Sequence changes in a minibinder against an Anaerolineae HEPN domain-containing protein

A surface that mixes arginines with nonpolar and aromatic groups poses a chemical problem: a binder must cover the greasy patches while compensating any charged group it takes out of water. The site considered here, on a HEPN domain-containing protein from Anaerolineae, is such a surface, built from helices and adjoining loops. All structures and binding outcomes below come from computation, and none is an experimental measurement.

Target sequence: MKESSLLDRIRLELDQAHLYRTRGKEGRARVCARRAAGWAVAVFRQERSGAETHPNAYHQLRWFRKLEDMPIELRKAANRLTTHVTPSHDLPYHEDPLEDAEMIVHALLNELKCG

Starting binder, 64 residues: MPMTVRERLRQVLARTTDPMVRAFIIQLLVSGDLDSDEDLREFVRESAKHYPPEEKALLEEVLA

Computed backbone of the complex, before any changes:
């Protein structure tokens, strides 16, 4: 998948996350948010190390949260996005998964622009 | 009894090598964010609209 196509996918997933939130569909919103962040990590990873693009957001975010040279807040956001919901379908934290995903996306896409 | 959406997702996953479709399905089966049949069905229906025709057809097999 071309980089420009991945950027379109990131925008699509974030737009869908916000739409689902507006409809009160928080689970769907979080899935979309995780996918957007996963794609941003995939693009970042490909540019940094030449690794092939992998569409699995869990794979990408689990790799990303281990990077010691990344800001701790981005690594915490990636950890939250990959945390399983409780049996009652609640998140075990209060931070907003859409804000977490946007923080990762914006940070990583700015890194690519600046080189 | 009709198959659940989760069972249909597993069937499609077993038949395809398309990495985009596989990643989409795996995320739904693993995530835990969507566990009701109706939420999964509606999510798949809406998501499929954004896939190329061949991938869209695979995802639409999930929908009853």
């Amino acid at each position: 998948m071309k980089e420009s196509s991945l950027l379109d996918r990131i925008r699509l997933e974030l737009d869908q996350a916000h739409l689902y939130r507006t409809r009160g569909k928080e689970g769907r919103a979080r899935v979309c948010a995780r996918r957007a962040a996963g794609w941003a990590v995939a693009v970042f990873r490909q540019e940094r190390s030449g690794a092939e693009t992998h569409p699995n957001a869990y794979h990408q975010l689990r790799w990303f949260r281990k990077l010691e040279d990344m800001p701790i807040e981005l690594r915490k956001a990636a950890n939250r996005l990959t945390t399983h919901v409780t049996p009652s379908h609640d998140l075990p934290y209060h931070e907003d998964p859409l804000e977490d995903a946007e923080m990762i996306v914006h940070a990583l896409l700015n890194e690519l622009k600046c080189g | 009894m009709p198959m659940t959406v989760r069972e249909r997702l597993r069937q499609v996953l077993a038949r395809t090598t398309d990495p985009m479709v596989r990643a989409f399905i795996i995320q739904l089966l693993v995530s835990g964010d969507l566990d009701s049949d109706e939420d999964l069905r509606e999510f798949v229906r809406e998501s499929a609209k954004h896939y190329p025709p061949e991938e869209k057809a695979l995802l639409e097999e999930v929908l009853a």

The binder engages the target through its second and third helices and neighboring loops. Each mutant is made from, and compared with, the baseline, meaning the best design so far. Changes always refer to the binder.

1. The paired changes p.Pro19Asp, in helix 2, and p.Ser31Glu, in the following loop, rank far worse. In the baseline, Pro19 grazes target Pro55 and Ser31 rests against target Tyr58. The mutant has no reliably modelled binding mode, so its contacts cannot reveal which acid is responsible. The starting design is retained.

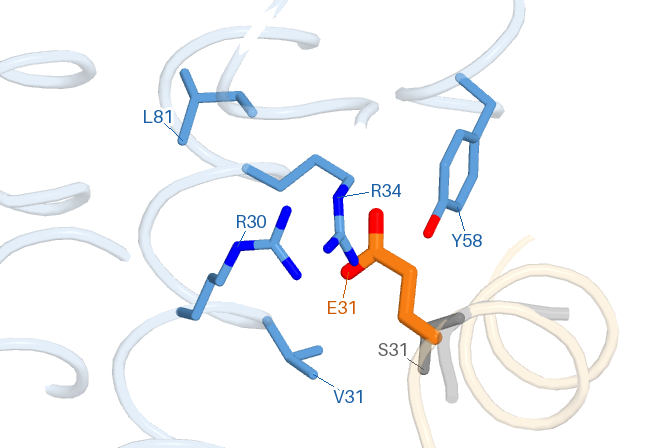
Change p.Ser31Glu, overlaid on the earlier pose near target Arg30, Arg34 and Tyr58, with the old side chain gray, the new one orange and target residues blue. In every panel, a dashed line is a polar contact in that particular model; the text counts only contacts that most of the models share.

2. The helix 2 change p.Gln27Asp is predicted to strengthen binding greatly. Gln27 lies against target Val31 and Arg35; the shorter, charged aspartate forms a salt bridge with Arg35 and a hydrogen bond to the backbone of target Ala57. Pairing a carboxylate with both a cation and a backbone donor probably outweighs the contacts lost by binder Ser31 and Asp35. This mutant becomes the baseline.

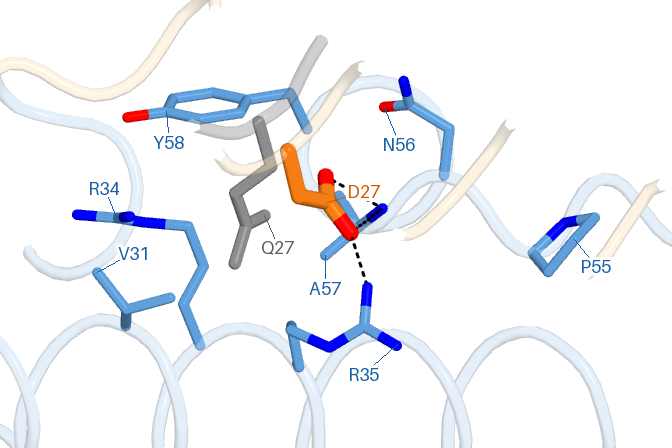
Change p.Gln27Asp with target Val31, Arg35, Asn56, Ala57 and Tyr58.

3. In helix 3, p.Phe43Leu is computed to be unfavorable. The phenyl ring spans target Tyr20, Arg28, Val31 and Cys32, whereas leucine no longer reaches Cys32, and binder Tyr51 also loses its hydrogen bond to target Arg35. The smaller side chain seems to underfill this patch, and Phe43 stays.

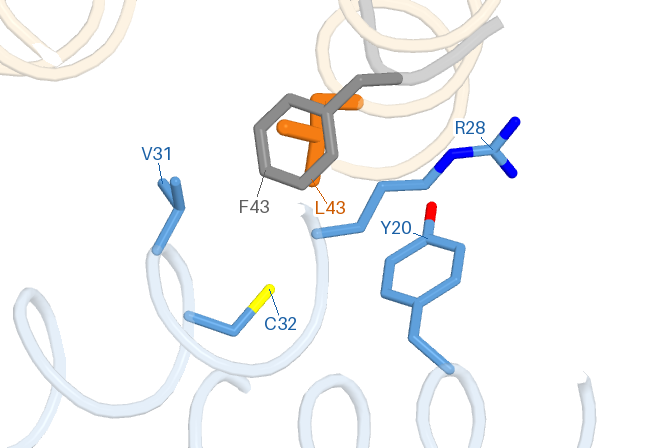
Change p.Phe43Leu with target Tyr20, Arg28, Val31 and Cys32.

4. With p.Ile26Val, in helix 2, the predicted effect is neutral. Both branched side chains sit against target Asn56, suggesting that isoleucine's extra carbon adds little. The baseline keeps Ile26.

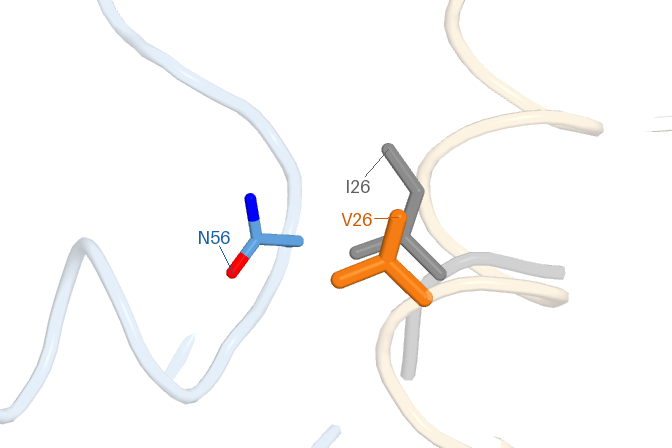
Change p.Ile26Val beside target Asn56.

5. Combining p.Ala23Leu and p.Leu28Met in helix 2 is predicted to weaken binding severely. Ala23 fits against target Pro55, but leucine only brushes Asn56, and Met28 gives up Leu28's faint contact with target Val31. The binder shifts, separating its Met20 from target Trp39 and breaking the Asp27 salt bridge to target Arg35. Crowding at position 23 is a plausible cause, though neither change is isolated. Both are dropped.

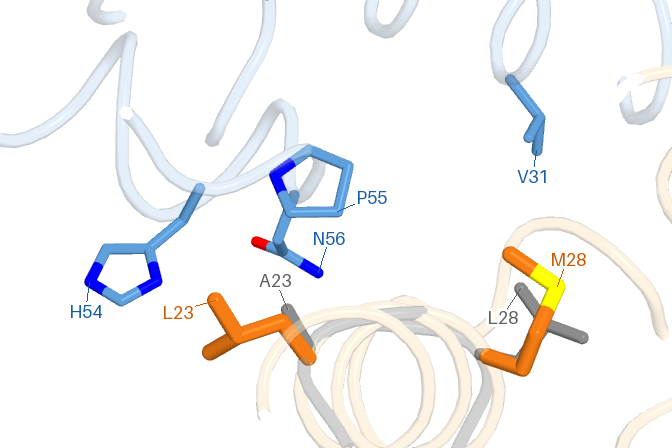
Changes p.Ala23Leu and p.Leu28Met, with the old binder overlaid on the new pose, near target Val31, Pro55 and Asn56.

6. The loop change p.Asp33Leu ranks much worse. Leucine preserves the contacts with target Gly27, Arg30 and Val31 and adds Val85, but cannot replace the aspartate's salt bridges to Arg30 and Arg34. Charge pairing appears to matter more here than extra nonpolar surface, and Asp33 is kept.

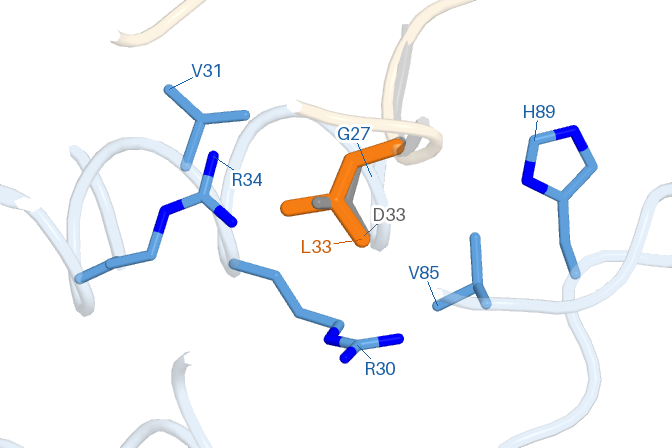
Change p.Asp33Leu with target Arg30, Val31, Arg34 and Val85.

7. For p.Tyr51Phe, in the loop after helix 3, predicted binding is essentially unchanged. Removing the hydroxyl eliminates a hydrogen bond to target Arg35 and loosens the contact with Arg9. That bond apparently contributes little, perhaps because water can substitute for it. The baseline stands.

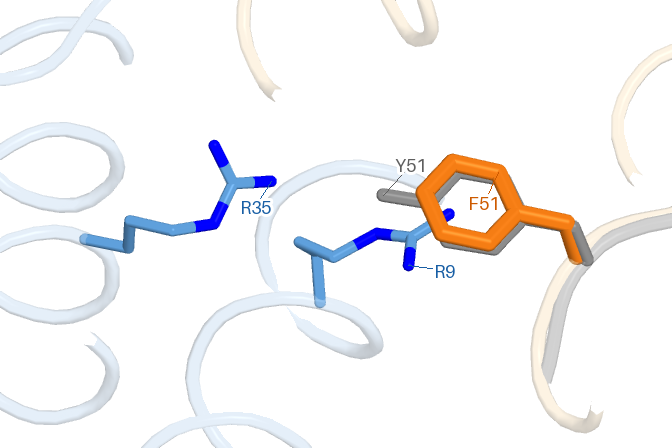
Change p.Tyr51Phe with target Arg9 and Arg35.

8. The predicted effect of p.Phe24Tyr, in helix 2, is negative. Either ring lies against target Arg35, and binder Asp35 gains a contact with target His89, so the contacts do not explain the decline. Phe24 remains.

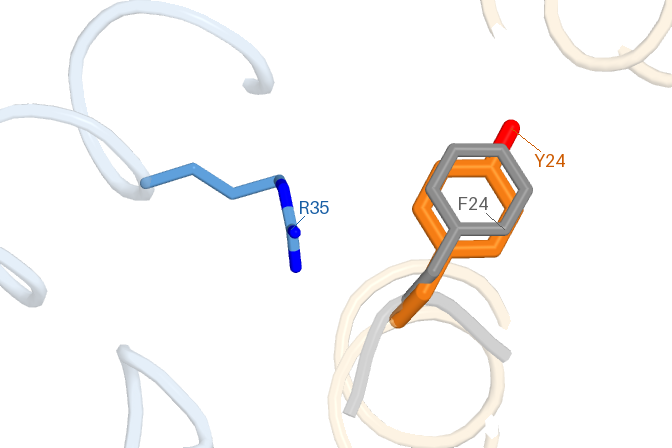
Change p.Phe24Tyr beside target Arg35.

9. The loop change p.Asp33Met is computed to be strongly unfavorable. Like leucine, methionine covers target Gly27, Arg30, Val31 and Val85 while forfeiting the salt bridges to Arg30 and Arg34. A similar result from branched and flexible side chains points to the missing charge as the cause. The change is discarded.

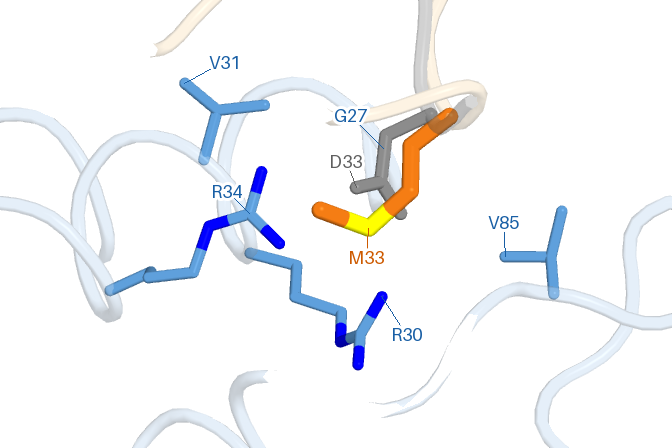
Change p.Asp33Met with target Arg30, Val31, Arg34 and Val85.

10. Together, p.Pro19Glu in helix 2 and p.Ser31Gly in the loop are predicted to strengthen binding. Glu19 only skims target His54 and Pro55, much as proline skims Pro55. Ser31 has marginal contacts with target Val31, Arg34 and Tyr58, whereas Gly31 makes a backbone-to-backbone hydrogen bond with Val85. Binder Asp27 and Val30 also engage target Arg34, although Leu34 leaves target Val31. Glycine may let the loop settle closer, but the credit cannot be divided. Both changes enter the baseline.

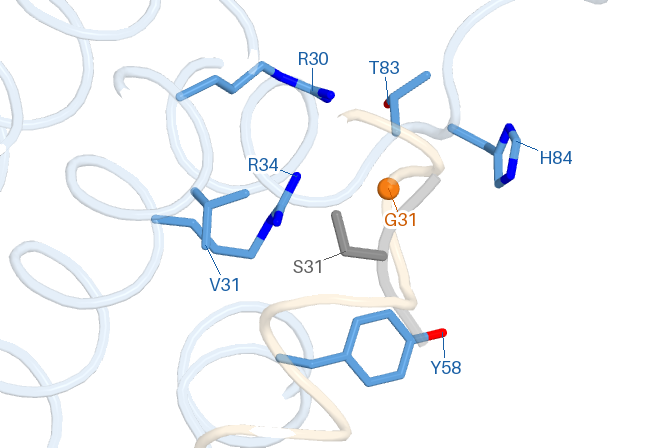
Change p.Ser31Gly with target Arg34, Tyr58, Thr83 and His84.

11. The mutant carrying p.Glu19Gln and p.Leu28Glu, both in helix 2, ranks worse. Gln19 retains a light touch on target Pro55 but not His54, and Glu28 grazes target Val31 as leucine does. Binder Asp27 and Val30 lose their contacts with target Arg34, and Asp27 sits less snugly against Arg35. An acid replacing leucine could unsettle the helix, though either change may contribute. Neither is adopted.

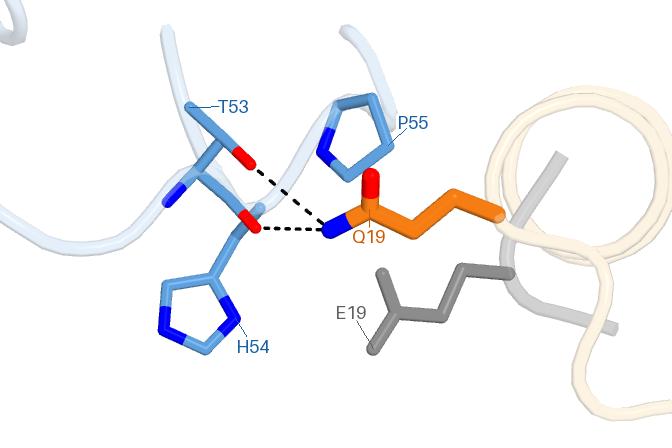
Change p.Glu19Gln with target Thr53, His54 and Pro55.

12. For the loop changes p.Gly31Asp and p.Tyr51Phe, the predicted effect is strongly negative. Asp31 gains salt bridges to target Arg30 and Arg34, but the backbone bond to Val85 disappears, as do the contacts of binder Asp27 and Val30 with Arg34. Phe51 again lacks the bond to target Arg35. Since p.Tyr51Phe alone is neutral on an earlier baseline, Asp31 is the likelier cause: new salt bridges need not repay a lost backbone fit. The baseline holds.

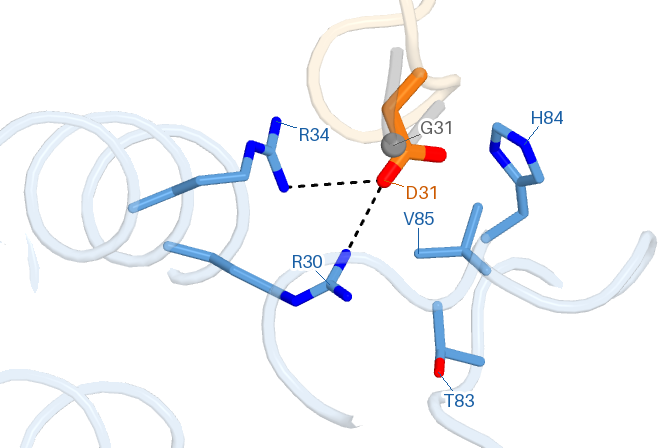
Change p.Gly31Asp with target Arg30, Arg34, His84 and Val85.

13. Introducing p.Glu19Asp and p.Ala23Ile into helix 2 is predicted to weaken binding. The shorter Asp19 loses its slight contact with target His54 and Pro55. Ile23 keeps alanine's contact with target Asn56 but trades Pro55 for Trp39 and His54. As in mutant 5, added bulk may fit poorly here, although the partner change again confounds the result. Both are set aside.

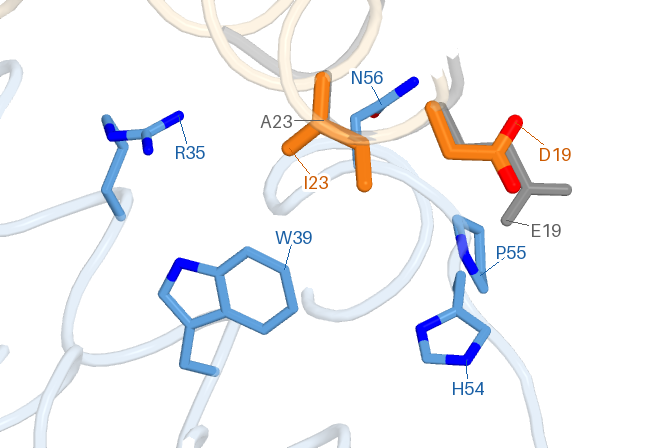
Changes p.Ala23Ile and p.Glu19Asp with target Trp39, His54, Pro55 and Asn56.

14. The helix 2 pair p.Glu19Arg and p.Phe24Leu is computed to be unfavorable. Arg19 exchanges weak contacts with target His54 and Pro55 for a salt bridge to Glu52, while Leu24 still meets target Arg35. The contacts offer no clear explanation, though leucine lacks the flat face that phenylalanine can present to arginine. Glu19 and Phe24 stay.

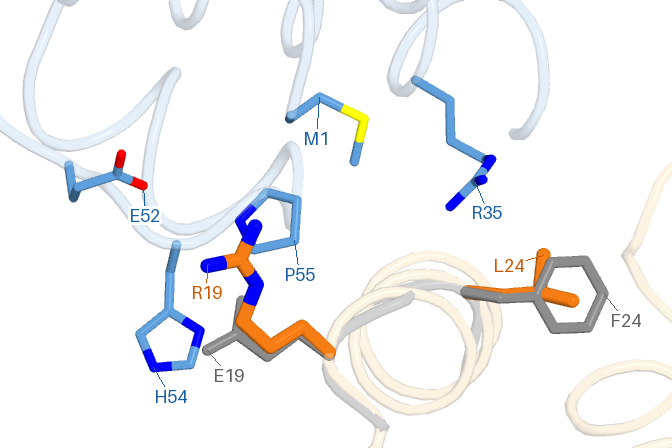
Changes p.Glu19Arg and p.Phe24Leu with target Arg35, Glu52, His54 and Pro55.

15. In helix 1, p.Arg6Lys ranks about level with the baseline. Neither side chain makes lasting contact with the target, and the positive charge is conserved, consistent with a position outside the interface. Arg6 is retained.

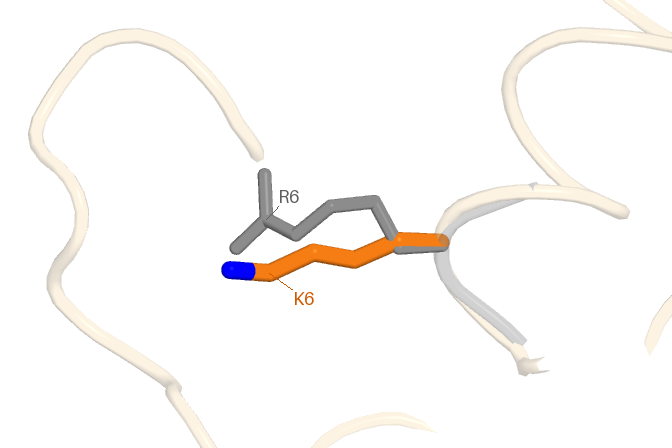
Change p.Arg6Lys, with no target residue near enough to draw.

16. The loop change p.Gly31Lys is predicted to weaken binding sharply. The backbone bond to target Val85 is lost, lysine finds no stable partner, and the binder docks differently. Because acidic replacements also fare badly, limited room or a glycine-dependent loop shape is a likelier explanation than charge alone. Gly31 remains.

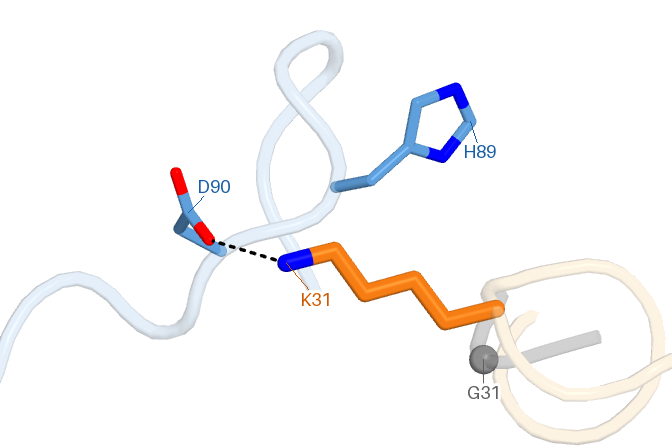
Change p.Gly31Lys, with the old binder overlaid on the new pose, near target His89 and Asp90.

17. With p.Phe24Leu in helix 2 and p.Glu42Ala in helix 3, the mutant ranks far worse. The binder takes a different orientation, in which Leu24 meets target Val31 instead of Arg35 and Ala42 lacks glutamate's slight contact with target Arg28. Leu24 causes no such rearrangement in mutant 14, so losing the acid may contribute, alone or in combination. Neither change is kept.

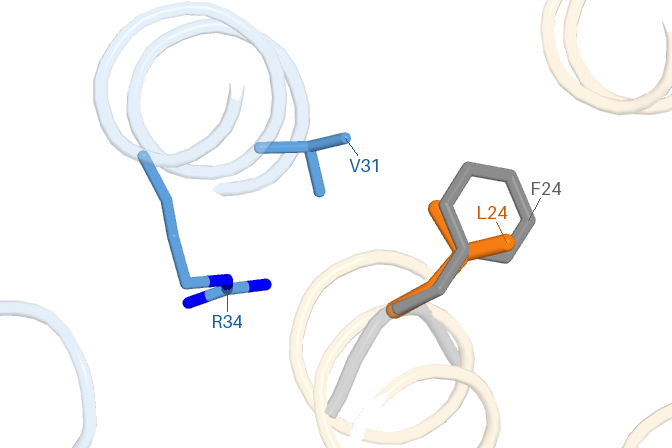
Change p.Phe24Leu, with the old binder overlaid on the new pose, near target Val31 and Arg34.

18. The loop pair p.Gly31Asp and p.Asp33Asn is computed to be highly unfavorable. Gly31's backbone bond to target Val85 disappears, along with Asp33's salt bridges to Arg30 and Arg34 and its backbone bond to His89. Neither replacement holds a stable contact, and the binder shifts. Moving the acid along the loop apparently cannot reproduce its role, though the effects are not separated. The baseline is unchanged.

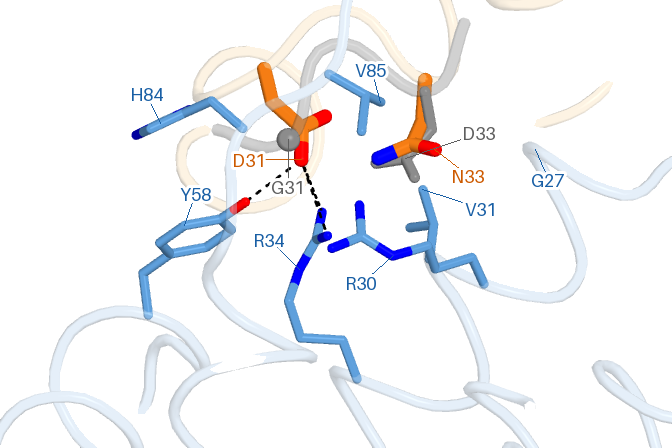
Changes p.Gly31Asp and p.Asp33Asn with target Arg30, Arg34, His84 and Val85.

The best design is mutant 10, which carries p.Pro19Glu, p.Gln27Asp and p.Ser31Gly. It ranks far better than the start and has a confidently predicted interface.

Final binder sequence: MPMTVRERLRQVLARTTDEMVRAFIIDLLVGGDLDSDEDLREFVRESAKHYPPEEKALLEEVLA

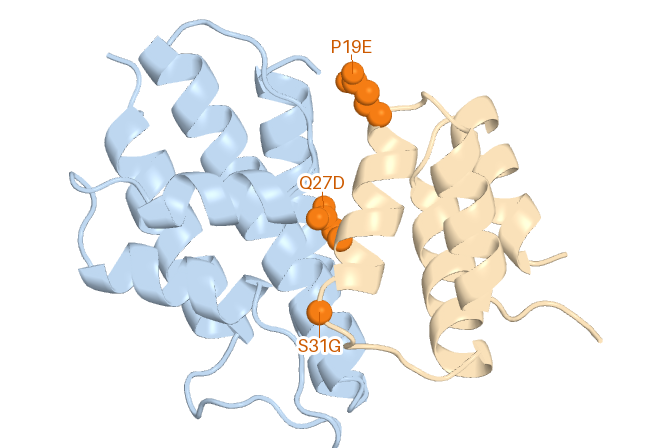
The final complex, with the target pale blue, the binder pale orange and side chains that differ from the start as orange spheres.

The predictions favor precisely placed acids against this target's arginines: binder Asp27 for Arg35 and the Ala57–Tyr58 backbone, and binder Asp33 for Arg30 and Arg34. Between them, glycine at position 31 appears to let the loop bond to the backbone of target Val85. Phenylalanine is preferred at 43, over the target patch around Tyr20 and Cys32, and at 24, against target Arg35. Alanine seems to suit position 23, although alternatives appear only in paired changes. Binder Met20, Val30, Leu34 and Asp39 also line the interface but are untested, while positions 6, 26 and 51 tolerate conservative changes. The predictions argue against nonpolar residues at 33, charged side chains at 31, leucine at 43, a ring hydroxyl at 24 and, more tentatively, bulk at 23.